# Designing a minibinder for RlpA

The target is the probable endolytic peptidoglycan transglycosylase RlpA from Flavobacteriaceae.

Target sequence: MISLTKKFTAILLLLSFTLLMSSCGSSKSKTDSSRGTTYKSKGVASYYHDKFNGKKTASGERFSNKEYTAAHKNLPFGTKVRVTNLENGKSVIVAINDRGPFSKGREIDLSKKAFMEISDKKTHGELSVKIEVLK

Starting binder: DDVERILARLDEPDDDDAPRDFLWAIWLARQPGAERRALRAARRRLRRIGDDQLEEVAEAFEEHVRDPDFAGREEAERLLARLRRRLRR

Predicted structure:
């Protein structure tokens, strides 16, 4: 019988999710291969103080240092960016959901998770980064 | 639109951080069409900025007011003068 439409709908949703996870397990790590446009070739990145956990960001979302998010003065909310540590070449993808930093000389504030993913053990709280906007 | 989302956020009476929210509002005051609402939101938060936070907020504020020029600049400078008076007491 051909009446499997409801079962296929649920299975298709699960299959599409598992296919994405399977693709993520490739040798290229978690770096998205999407083409990026350079927004800033060199800027200073820092990360959020833990006091902001659970507080609302400028976009109205609840902040967590465990999510892949960032603050930027100008980039639209929801923009995905690739942030590359210029010293070690590691990169991370974050979504802009906040405004700032407002301190002079800083370009972007990352969640602690995102910052630590591209840091090494000798990093002290700021990174020199490249920022690419992803399509 | 992102400007309206931030303005709506600034109207919420929740667990915000007055210095951060003040700086968001001053940043928004530079956006065309948002000046009046943004400066009102900044003014409402001025009293909630603690004395120990005034110097940092005033320094960041001066950065936003100085460059580039914008329609609400004179009112923003009056808010900055109020902050500076508190710093001197």
């Amino acid at each position: 019988m051909i009446s499997l439409t409801k079962k296929f709908t649920a299975i298709l949703l699960l299959l599409s999710f598992t296919l994405l996870m399977s693709s993520c397990g490739s040798s290229k790590s978690k770096t998205d291969s999407s083409r990026g446009t350079t927004y800033k070739s060199k800027g200073v990145a820092s990360y959020y103080h833990d006091k902001f956990n659970g507080k609302k960001t400028a976009s109205g979302e609840r902040f967590s240092n465990k999510e892949y998010t960032a603050a930027h003065k100008n980039l639209p909310f929801g923009t995905k960016v690739r942030v590359t540590n210029l010293e070690n070449g590691k990169s991370v993808i974050v979504a802009i959901n906040d405004r700032g930093p407002f301190s002079k000389g800083r370009e972007i504030d990352l969640s602690k998770k995102a910052f630590m993913e591209i840091s090494d053990k000798k990093t002290h709280g700021e990174l020199s980064v490249k920022i690419e906007v992803l399509k | 639109d992102d400007v309206e989302r931030i303005l709506a956020r600034l109207d919420e009476p929740d667990d915000d951080d007055a210095p951060r929210d003040f700086l968001w509002a001053i940043w928004l005051a530079r956006q065309p069409g948002a000046e009046r609402r943004a400066l009102r939101a900044a003014r409402r938060r001025l009293r909630r900025i603690g004395d120990d936070q005034l110097e940092e907020v005033a320094e960041a504020f001066e950065e936003h007011v100085r460059d580039p020029d914008f329609a609400g600049r004179e009112e923003a400078e009056r808010l900055l003068a109020r902050l500076r008076r508190r710093l001197r007491r």

None of these binders has been made or tested, so every structure and binding effect here is a prediction.

## Helix 1 and the binder's loops

The first mutant is p.Ile6Val + p.Phe70Pro. In helix 1, Ile6 rests against target Ala58 and Phe77, while loop residue Phe70 has no lasting contact. The mutant likely ranks above the starting design as a binder and becomes the current lead. Val6 keeps the same partners and Pro70 stays off the target, so the contacts don't explain the gain.

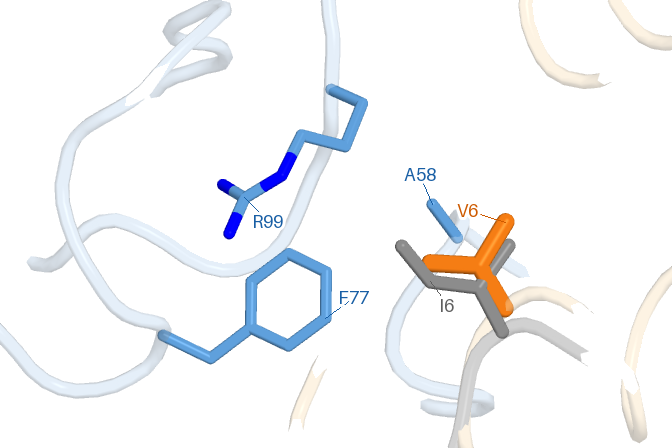
Substitution p.Ile6Val near target Ala58, Phe77 and Arg99, with the old side chain gray, the new one orange and target residues blue. These views use one predicted model apiece and draw its polar contacts as dashes; some don't hold up in repeat predictions, and the text doesn't count them.

In p.Asp15Trp + p.Leu23Ile, loop residue Asp15 originally grazes target Lys55 and Lys56, and Leu23 in helix 2 meets target Phe102. The variant behaves as a badly compromised binder in the prediction and is dropped. Ile23 still meets Phe102, but Trp15 finds no partner, and binder Asp17 loses target Lys51 and Phe52. A disturbed loop or a β-branched residue in the helix could be responsible.

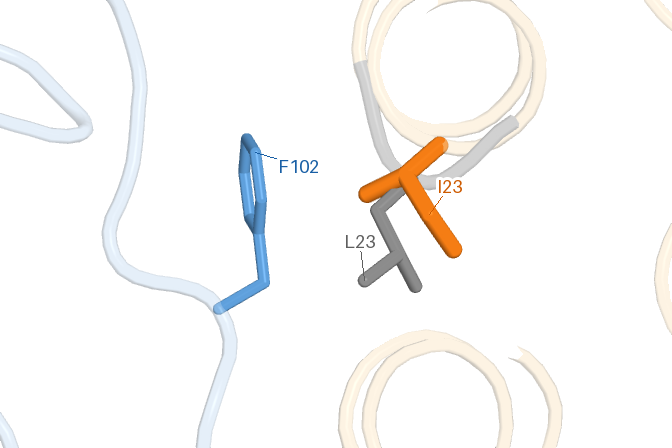
Substitution p.Leu23Ile beside target Phe102.

Next comes p.Arg5Thr + p.Gln53Glu. Arg5 in helix 1 lies against target Ser59 and Phe77 and hydrogen-bonds to the Ser59 backbone; loop residue Gln53 just brushes target Lys51. The modelled complex is about equally stable, and the lead stands. Thr5 keeps both neighbors without the hydrogen bond, suggesting that bond is dispensable here. Glu53 has no steady partner.

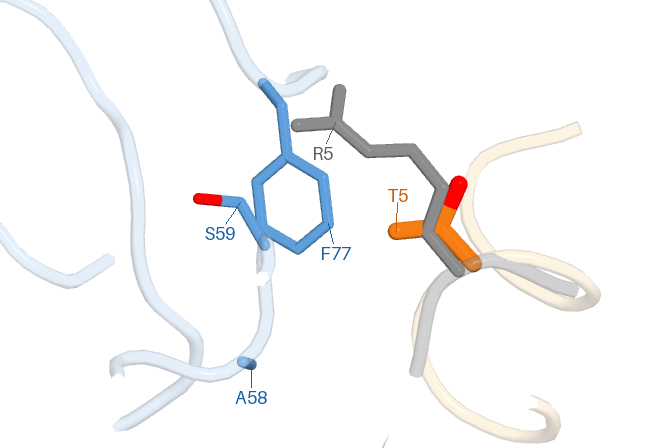
Substitution p.Arg5Thr with target Ala58, Ser59 and Phe77.

With p.Asp15Pro + p.Gly50Pro, two loops change: Asp15 skims target Lys55 and Lys56, and Gly50 makes no regular contact. The pair is predicted to strengthen the association, and both substitutions are carried forward. Neither proline engages the target. Binder Arg5 gains a salt bridge to target Glu61 and binder Arg9 bonds to the target's Thr57 backbone, although binder Asp17 lets go of target Lys51. Stiffer loops may help seat helix 1.

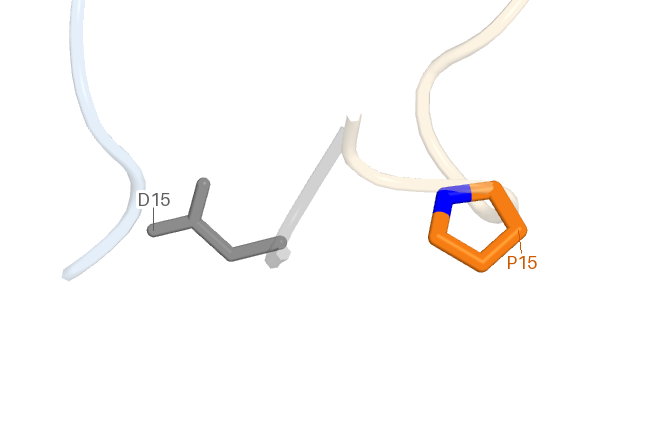
Substitution p.Asp15Pro, with the old binder laid onto the new pose and no target residue close enough to draw.

## Helices 1 and 2 along target residues 55–61 and Phe77

Mutant p.Arg5Lys + p.Arg20His changes two arginines. Arg5 contacts target Ser59, Glu61 and Phe77. Arg20, in helix 2, leans on target Phe52, bonds to the Lys56 backbone and forms a salt bridge with Asp98. The mutant likely ranks far below the current lead and is set aside. Both replacements keep their packing but lose their hydrogen bonds and salt bridges. Since threonine was tolerated at position 5 in an earlier lead, the short, largely neutral His20 is the stronger suspect.

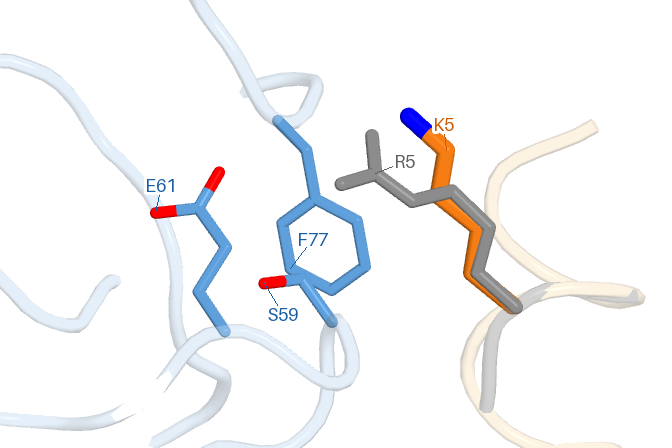
Substitution p.Arg5Lys among target Ser59, Glu61 and Phe77.

In p.Trp24Gly + p.Glu56Tyr, the helix 2 tryptophan covers target Thr57, Ala58 and Phe102 and bonds to the Arg99 backbone. Glu56 in helix 4 only skirts target Ser103. The variant is modelled as a compromised binder and is not kept. The pose shifts: Tyr56 reaches target Lys73 and Phe102 through Lys104, but Gly24 has only glancing contacts and binder Asp2 loses target Phe77 and Arg99. Removing the central side chain probably costs more than the tyrosine adds.

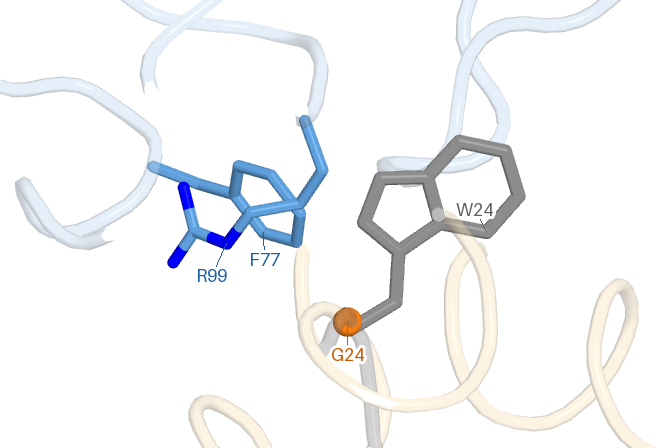
Substitution p.Trp24Gly near target Phe77 and Arg99, with the old binder laid onto the new pose.

The pair p.Asp2Arg + p.Trp27Phe alters both helices. Asp2 bonds to the backbone of target Phe77 and pairs with Arg99; Trp27 bonds to the target's Lys73 backbone and lies against Arg99 and Phe102. The complex is predicted to be far less stable, so the lead stays. No reliable pose emerges. Plausibly, Arg2 repels target Arg99, while Phe27 lacks a hydrogen-bond donor in its side chain.

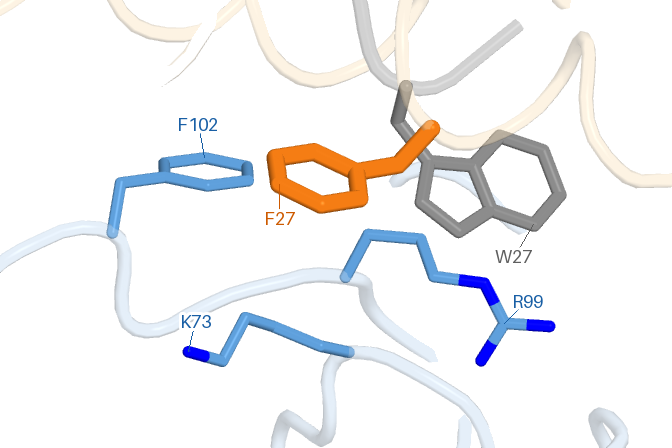
Substitution p.Trp27Phe with target Lys73, Arg99 and Phe102.

Mutant p.Asp2Glu + p.Arg9Glu lengthens the acid facing target Phe77 and Arg99, and reverses the charge of Arg9, which runs along target Lys56, Thr57 and Ala58. It greatly weakens the computed association and is discarded. The binder cannot be placed with confidence. Position 2 may need aspartate's exact reach, or the loss of Arg9 may be to blame.

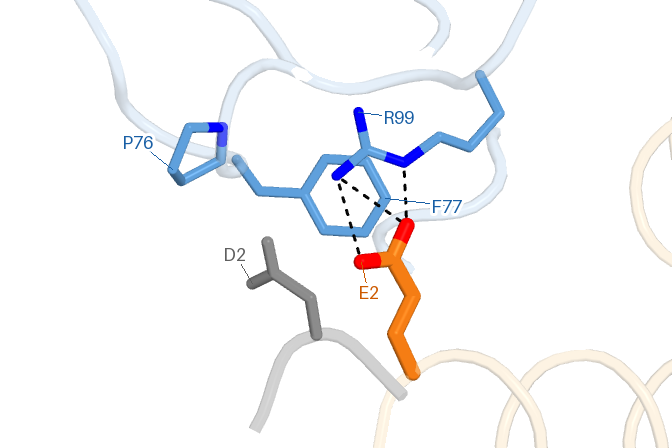
Substitution p.Asp2Glu near target Pro76, Phe77 and Arg99.

The same reversal returns in p.Arg9Glu + p.Asp17Glu, where loop residue Asp17 lightly touches target Phe52 and Lys55. This binder likely ranks alongside the current lead, which is retained. Glu9 meets target Lys56, Ala58 and Gly60, and Glu17 pairs with target Lys55, while binder Arg5 and Arg20 lose their salt bridges. That points toward Glu2 as the previous mutant's problem, though Glu17 may be compensating here.

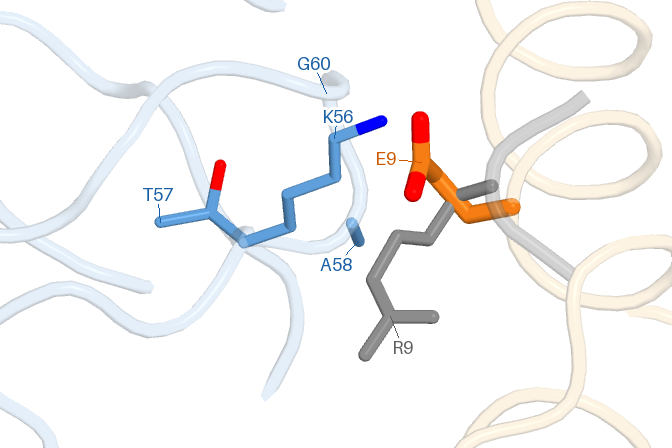
Substitution p.Arg9Glu alongside target Lys56, Thr57, Ala58 and Gly60.

In p.Val6His + p.Glu56Arg, Val6 starts out nestled against target Ala58 and Phe77, with Glu56 at the edge of target Ser103. The prediction is a severely compromised binder, which is not kept. No trustworthy binding mode appears. Histidine may be too bulky and polar for a site that accepts valine and isoleucine, and Arg56 adds positive charge near a basic surface.

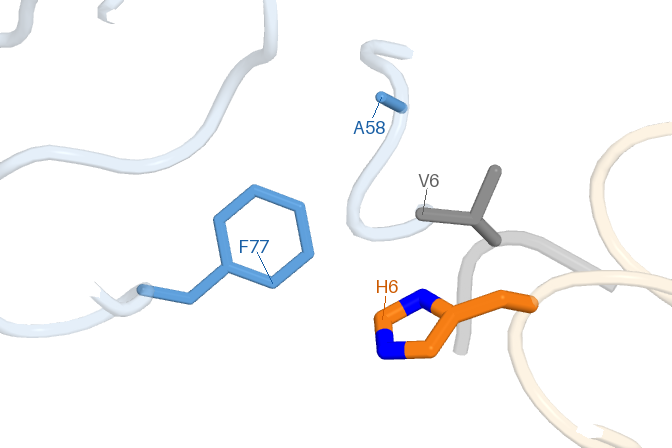
Substitution p.Val6His near target Ala58 and Phe77, with the variant laid onto the earlier design's pose.

Mutant p.Asp14Gln + p.Trp24Asn replaces a loop acid paired with target Lys55 and the tryptophan spanning target Thr57, Ala58 and Phe102. The modelled complex is much less stable, and the lead holds. The pose is too uncertain to read, but losing both a charge pair and a broad nonpolar surface is a reasonable explanation.

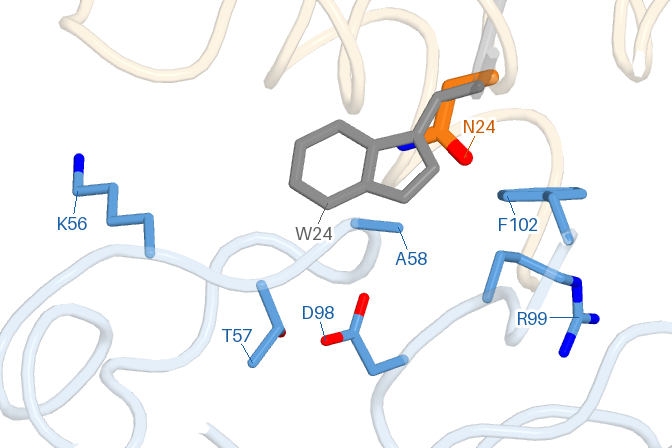
Substitution p.Trp24Asn near target Thr57, Ala58, Arg99 and Phe102, with the variant laid onto the earlier design's pose.

With p.Asp14Glu + p.Arg20Glu, the partners at stake are target Lys55 for Asp14, and target Phe52, Lys56 and Asp98 for Arg20. The association is predicted to weaken sharply, and the mutant is dropped. Again there is no dependable pose. Glu14 keeps its charge, whereas Glu20 would face the like-charged target Asp98, making it the likelier cause.

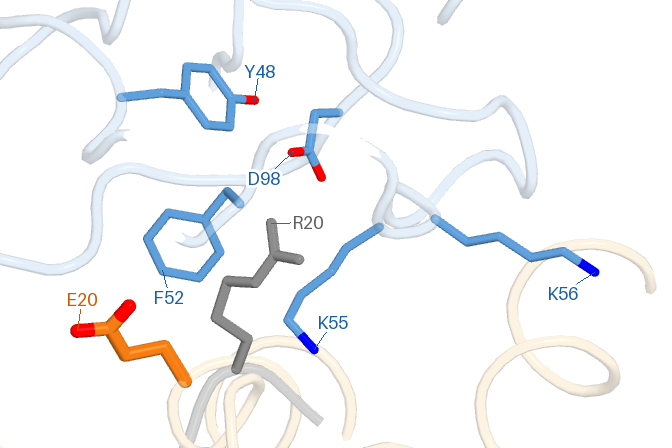
Substitution p.Arg20Glu near target Phe52, Lys56 and Asp98, with the variant laid onto the earlier design's pose.

## The N-terminus and helix 1

Mutant p.Asp1Ser + p.Asp21Glu changes the first residue and a helix 2 position, neither in regular contact with the target. It likely ranks above the current lead and takes its place. The new residues also stay clear of the target, so contacts offer no explanation. Glutamate favors helices more than aspartate does, which might steady helix 2.

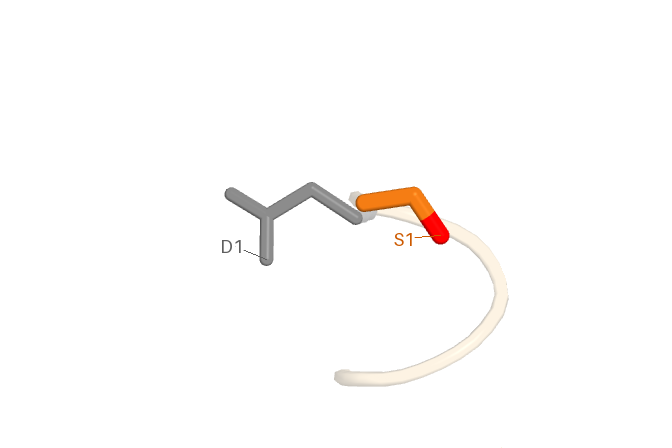
Substitution p.Asp1Ser, with no target residue close enough to draw.

In p.Arg5His + p.Asp14Val, the outgoing Arg5 contacts target Ser59, Glu61 and Phe77, and Asp14 pairs with target Lys55. The variant behaves as a much poorer binder in the model and is set aside. His5 keeps only Ser59, Val14 has no partner, and binder Trp24 loses its bond to target Arg99. Either the lost Phe77 contact or the lost charge pairs could account for this.

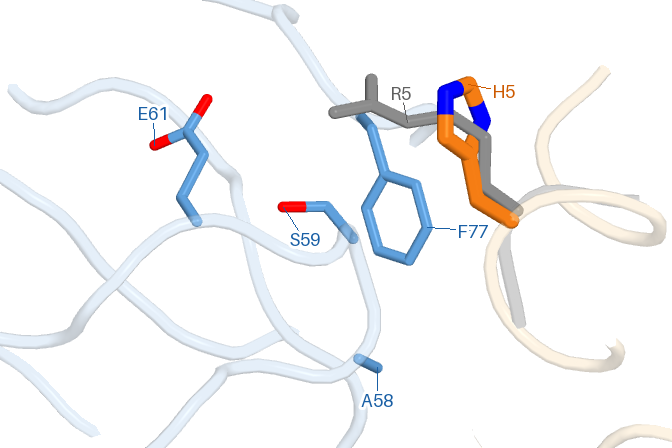
Substitution p.Arg5His with target Ala58, Ser59, Glu61 and Phe77.

## Helices 2 and 4 around target Phe102

Both sites in p.Glu56Arg + p.Ala60Ser lie in helix 4, where Glu56 brushes target Ser103 and Ala60 abuts target Phe102. The predicted complex is about as stable as before, and the lead is unchanged. Arg56 remains peripheral, while Ser60 adds a hydrogen bond to the Phe102 backbone. Tolerance of Arg56 here suggests that His6 was the trouble in their earlier pairing.

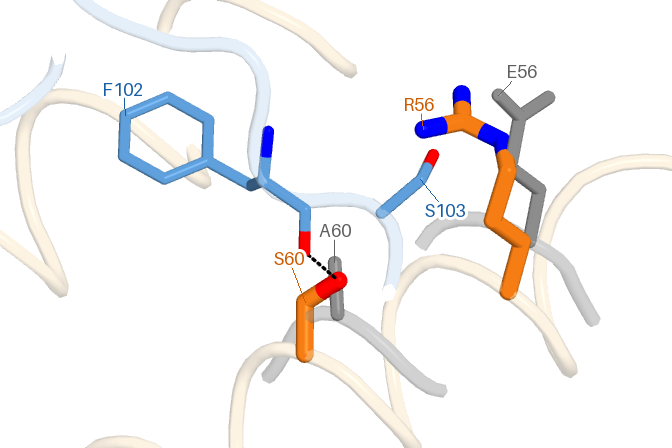
Substitutions p.Ala60Ser and p.Glu56Arg beside target Phe102 and Ser103.

Mutant p.Trp24Thr + p.Ala34Gly replaces the tryptophan touching target Thr57, Ala58, Arg99 and Phe102, plus a loop alanine with no steady contact. It leaves the computed association essentially unaltered and is not adopted. Thr24 holds only Phe102, and binder Trp27 trades packing against target Arg99 for Lys73. The large ring appears dispensable, perhaps provided some nonpolar contact remains.

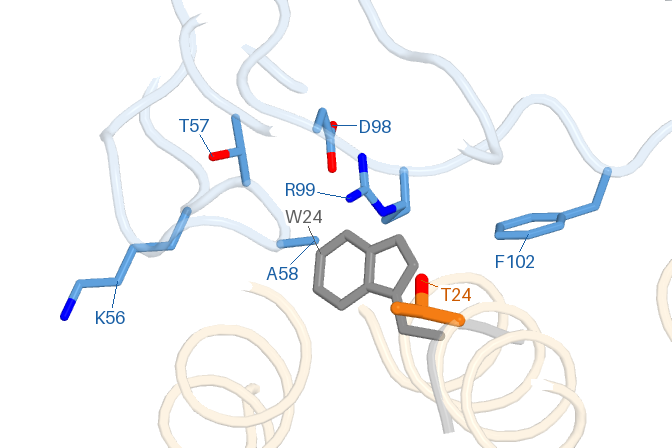
Substitution p.Trp24Thr with target Thr57, Ala58, Arg99 and Phe102.

In p.Asp17Asn + p.Trp24Asn, that same tryptophan changes along with Asp17, which skims target Phe52, Lys55 and Lys56. The mutant likely ranks far below the current lead and is discarded. Asn17 meets Lys55, but Asn24 only grazes the target, and binder Asp2 and Arg5 lose their salt bridges. Both Asn24 mutants fare badly, suggesting that a polar amide cannot supply the packing that even threonine's methyl group can.

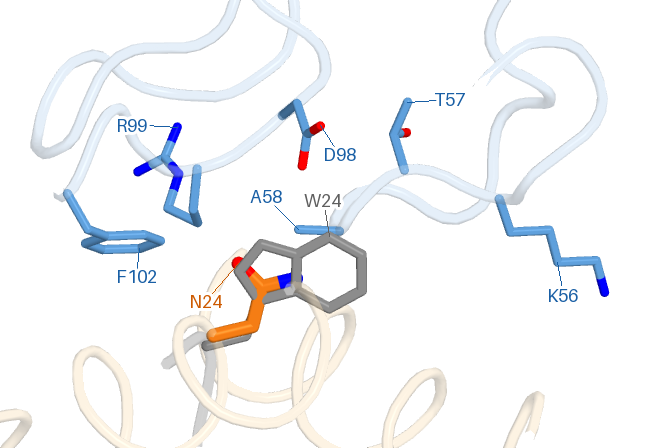
Substitution p.Trp24Asn among target Thr57, Ala58, Arg99 and Phe102.

Mutant p.Trp24Leu + p.Trp27Tyr replaces both helix 2 tryptophans, which share target Arg99 and Phe102; Trp27 also bonds to the target's Lys73 backbone. It is predicted to be an equivalent binder, so the lead remains. Leu24 meets target Ala58, Arg99 and Phe102, and Tyr27 lies against target Lys73 and Phe102 while bonding to Asn74. Nonpolar packing and an aromatic hydrogen-bond donor seem to suffice.

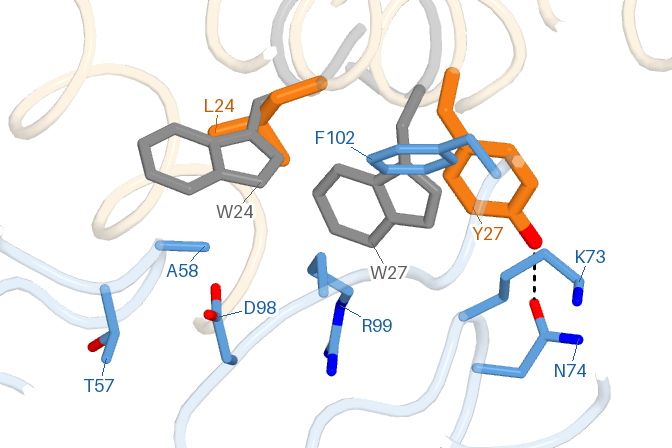
Substitutions p.Trp24Leu and p.Trp27Tyr with target Ala58, Lys73, Asn74, Arg99 and Phe102.

In p.His64Arg + p.Arg88Glu, His64 of helix 4 touches target Phe102, while Arg88 of helix 5 has no lasting contact. The modelled complex is about equally stable, and neither substitution is kept. Neither new residue engages the target, implying that the His64 contact contributes little.

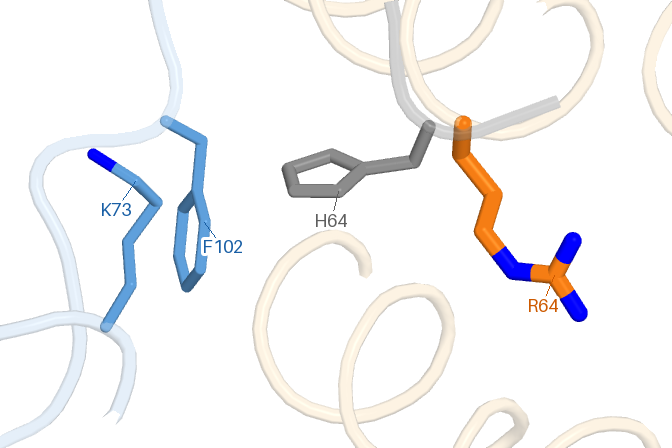
Substitution p.His64Arg near target Lys73 and Phe102.

## What RlpA wants from a binder

The best design carries p.Asp1Ser + p.Ile6Val + p.Asp15Pro + p.Asp21Glu + p.Gly50Pro + p.Phe70Pro. It is predicted to bind far better than the start, with a confidently modelled interface, yet only Val6 among the new residues touches the target.

Final binder: SDVERVLARLDEPDPDDAPREFLWAIWLARQPGAERRALRAARRRLRRIPDDQLEEVAEAFEEHVRDPDPAGREEAERLLARLRRRLRR

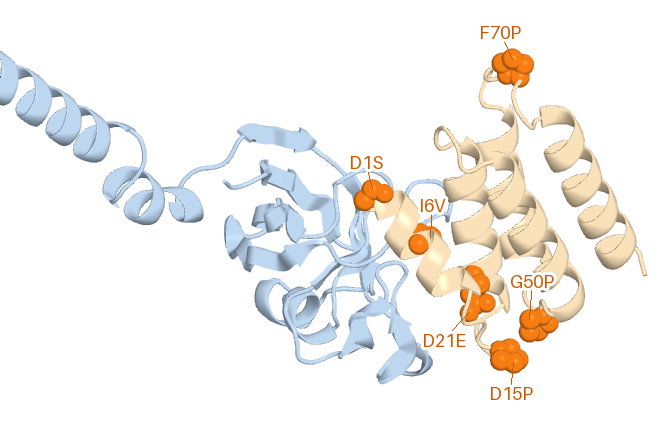
The whole final complex, with the target pale blue, the binder pale orange and side chains that differ from the start as orange spheres.

Because substitutions came in pairs, individual preferences are inferences. In helix 1, the predictions favor aspartate at position 2 for target Phe77 and Arg99, and a compact aliphatic residue at 6 for target Ala58 and Phe77. Arginine or threonine can serve at 5, and position 9 can take glutamate, at least alongside Glu17. In the following loop, they favor keeping Asp14 opposite target Lys55.

In helix 2, they favor Arg20 facing target Asp98, and Leu23 against target Phe102. Position 24 suits a side chain with nonpolar surface, such as tryptophan, leucine or threonine, and 27 suits tryptophan or tyrosine. Helix 4 is more forgiving, and prolines in loops off the interface accompany predicted gains.

The changes to avoid, on these predictions, are arginine or glutamate at binder position 2, histidine at 6, histidine or glutamate at 20, and glycine or asparagine at 24.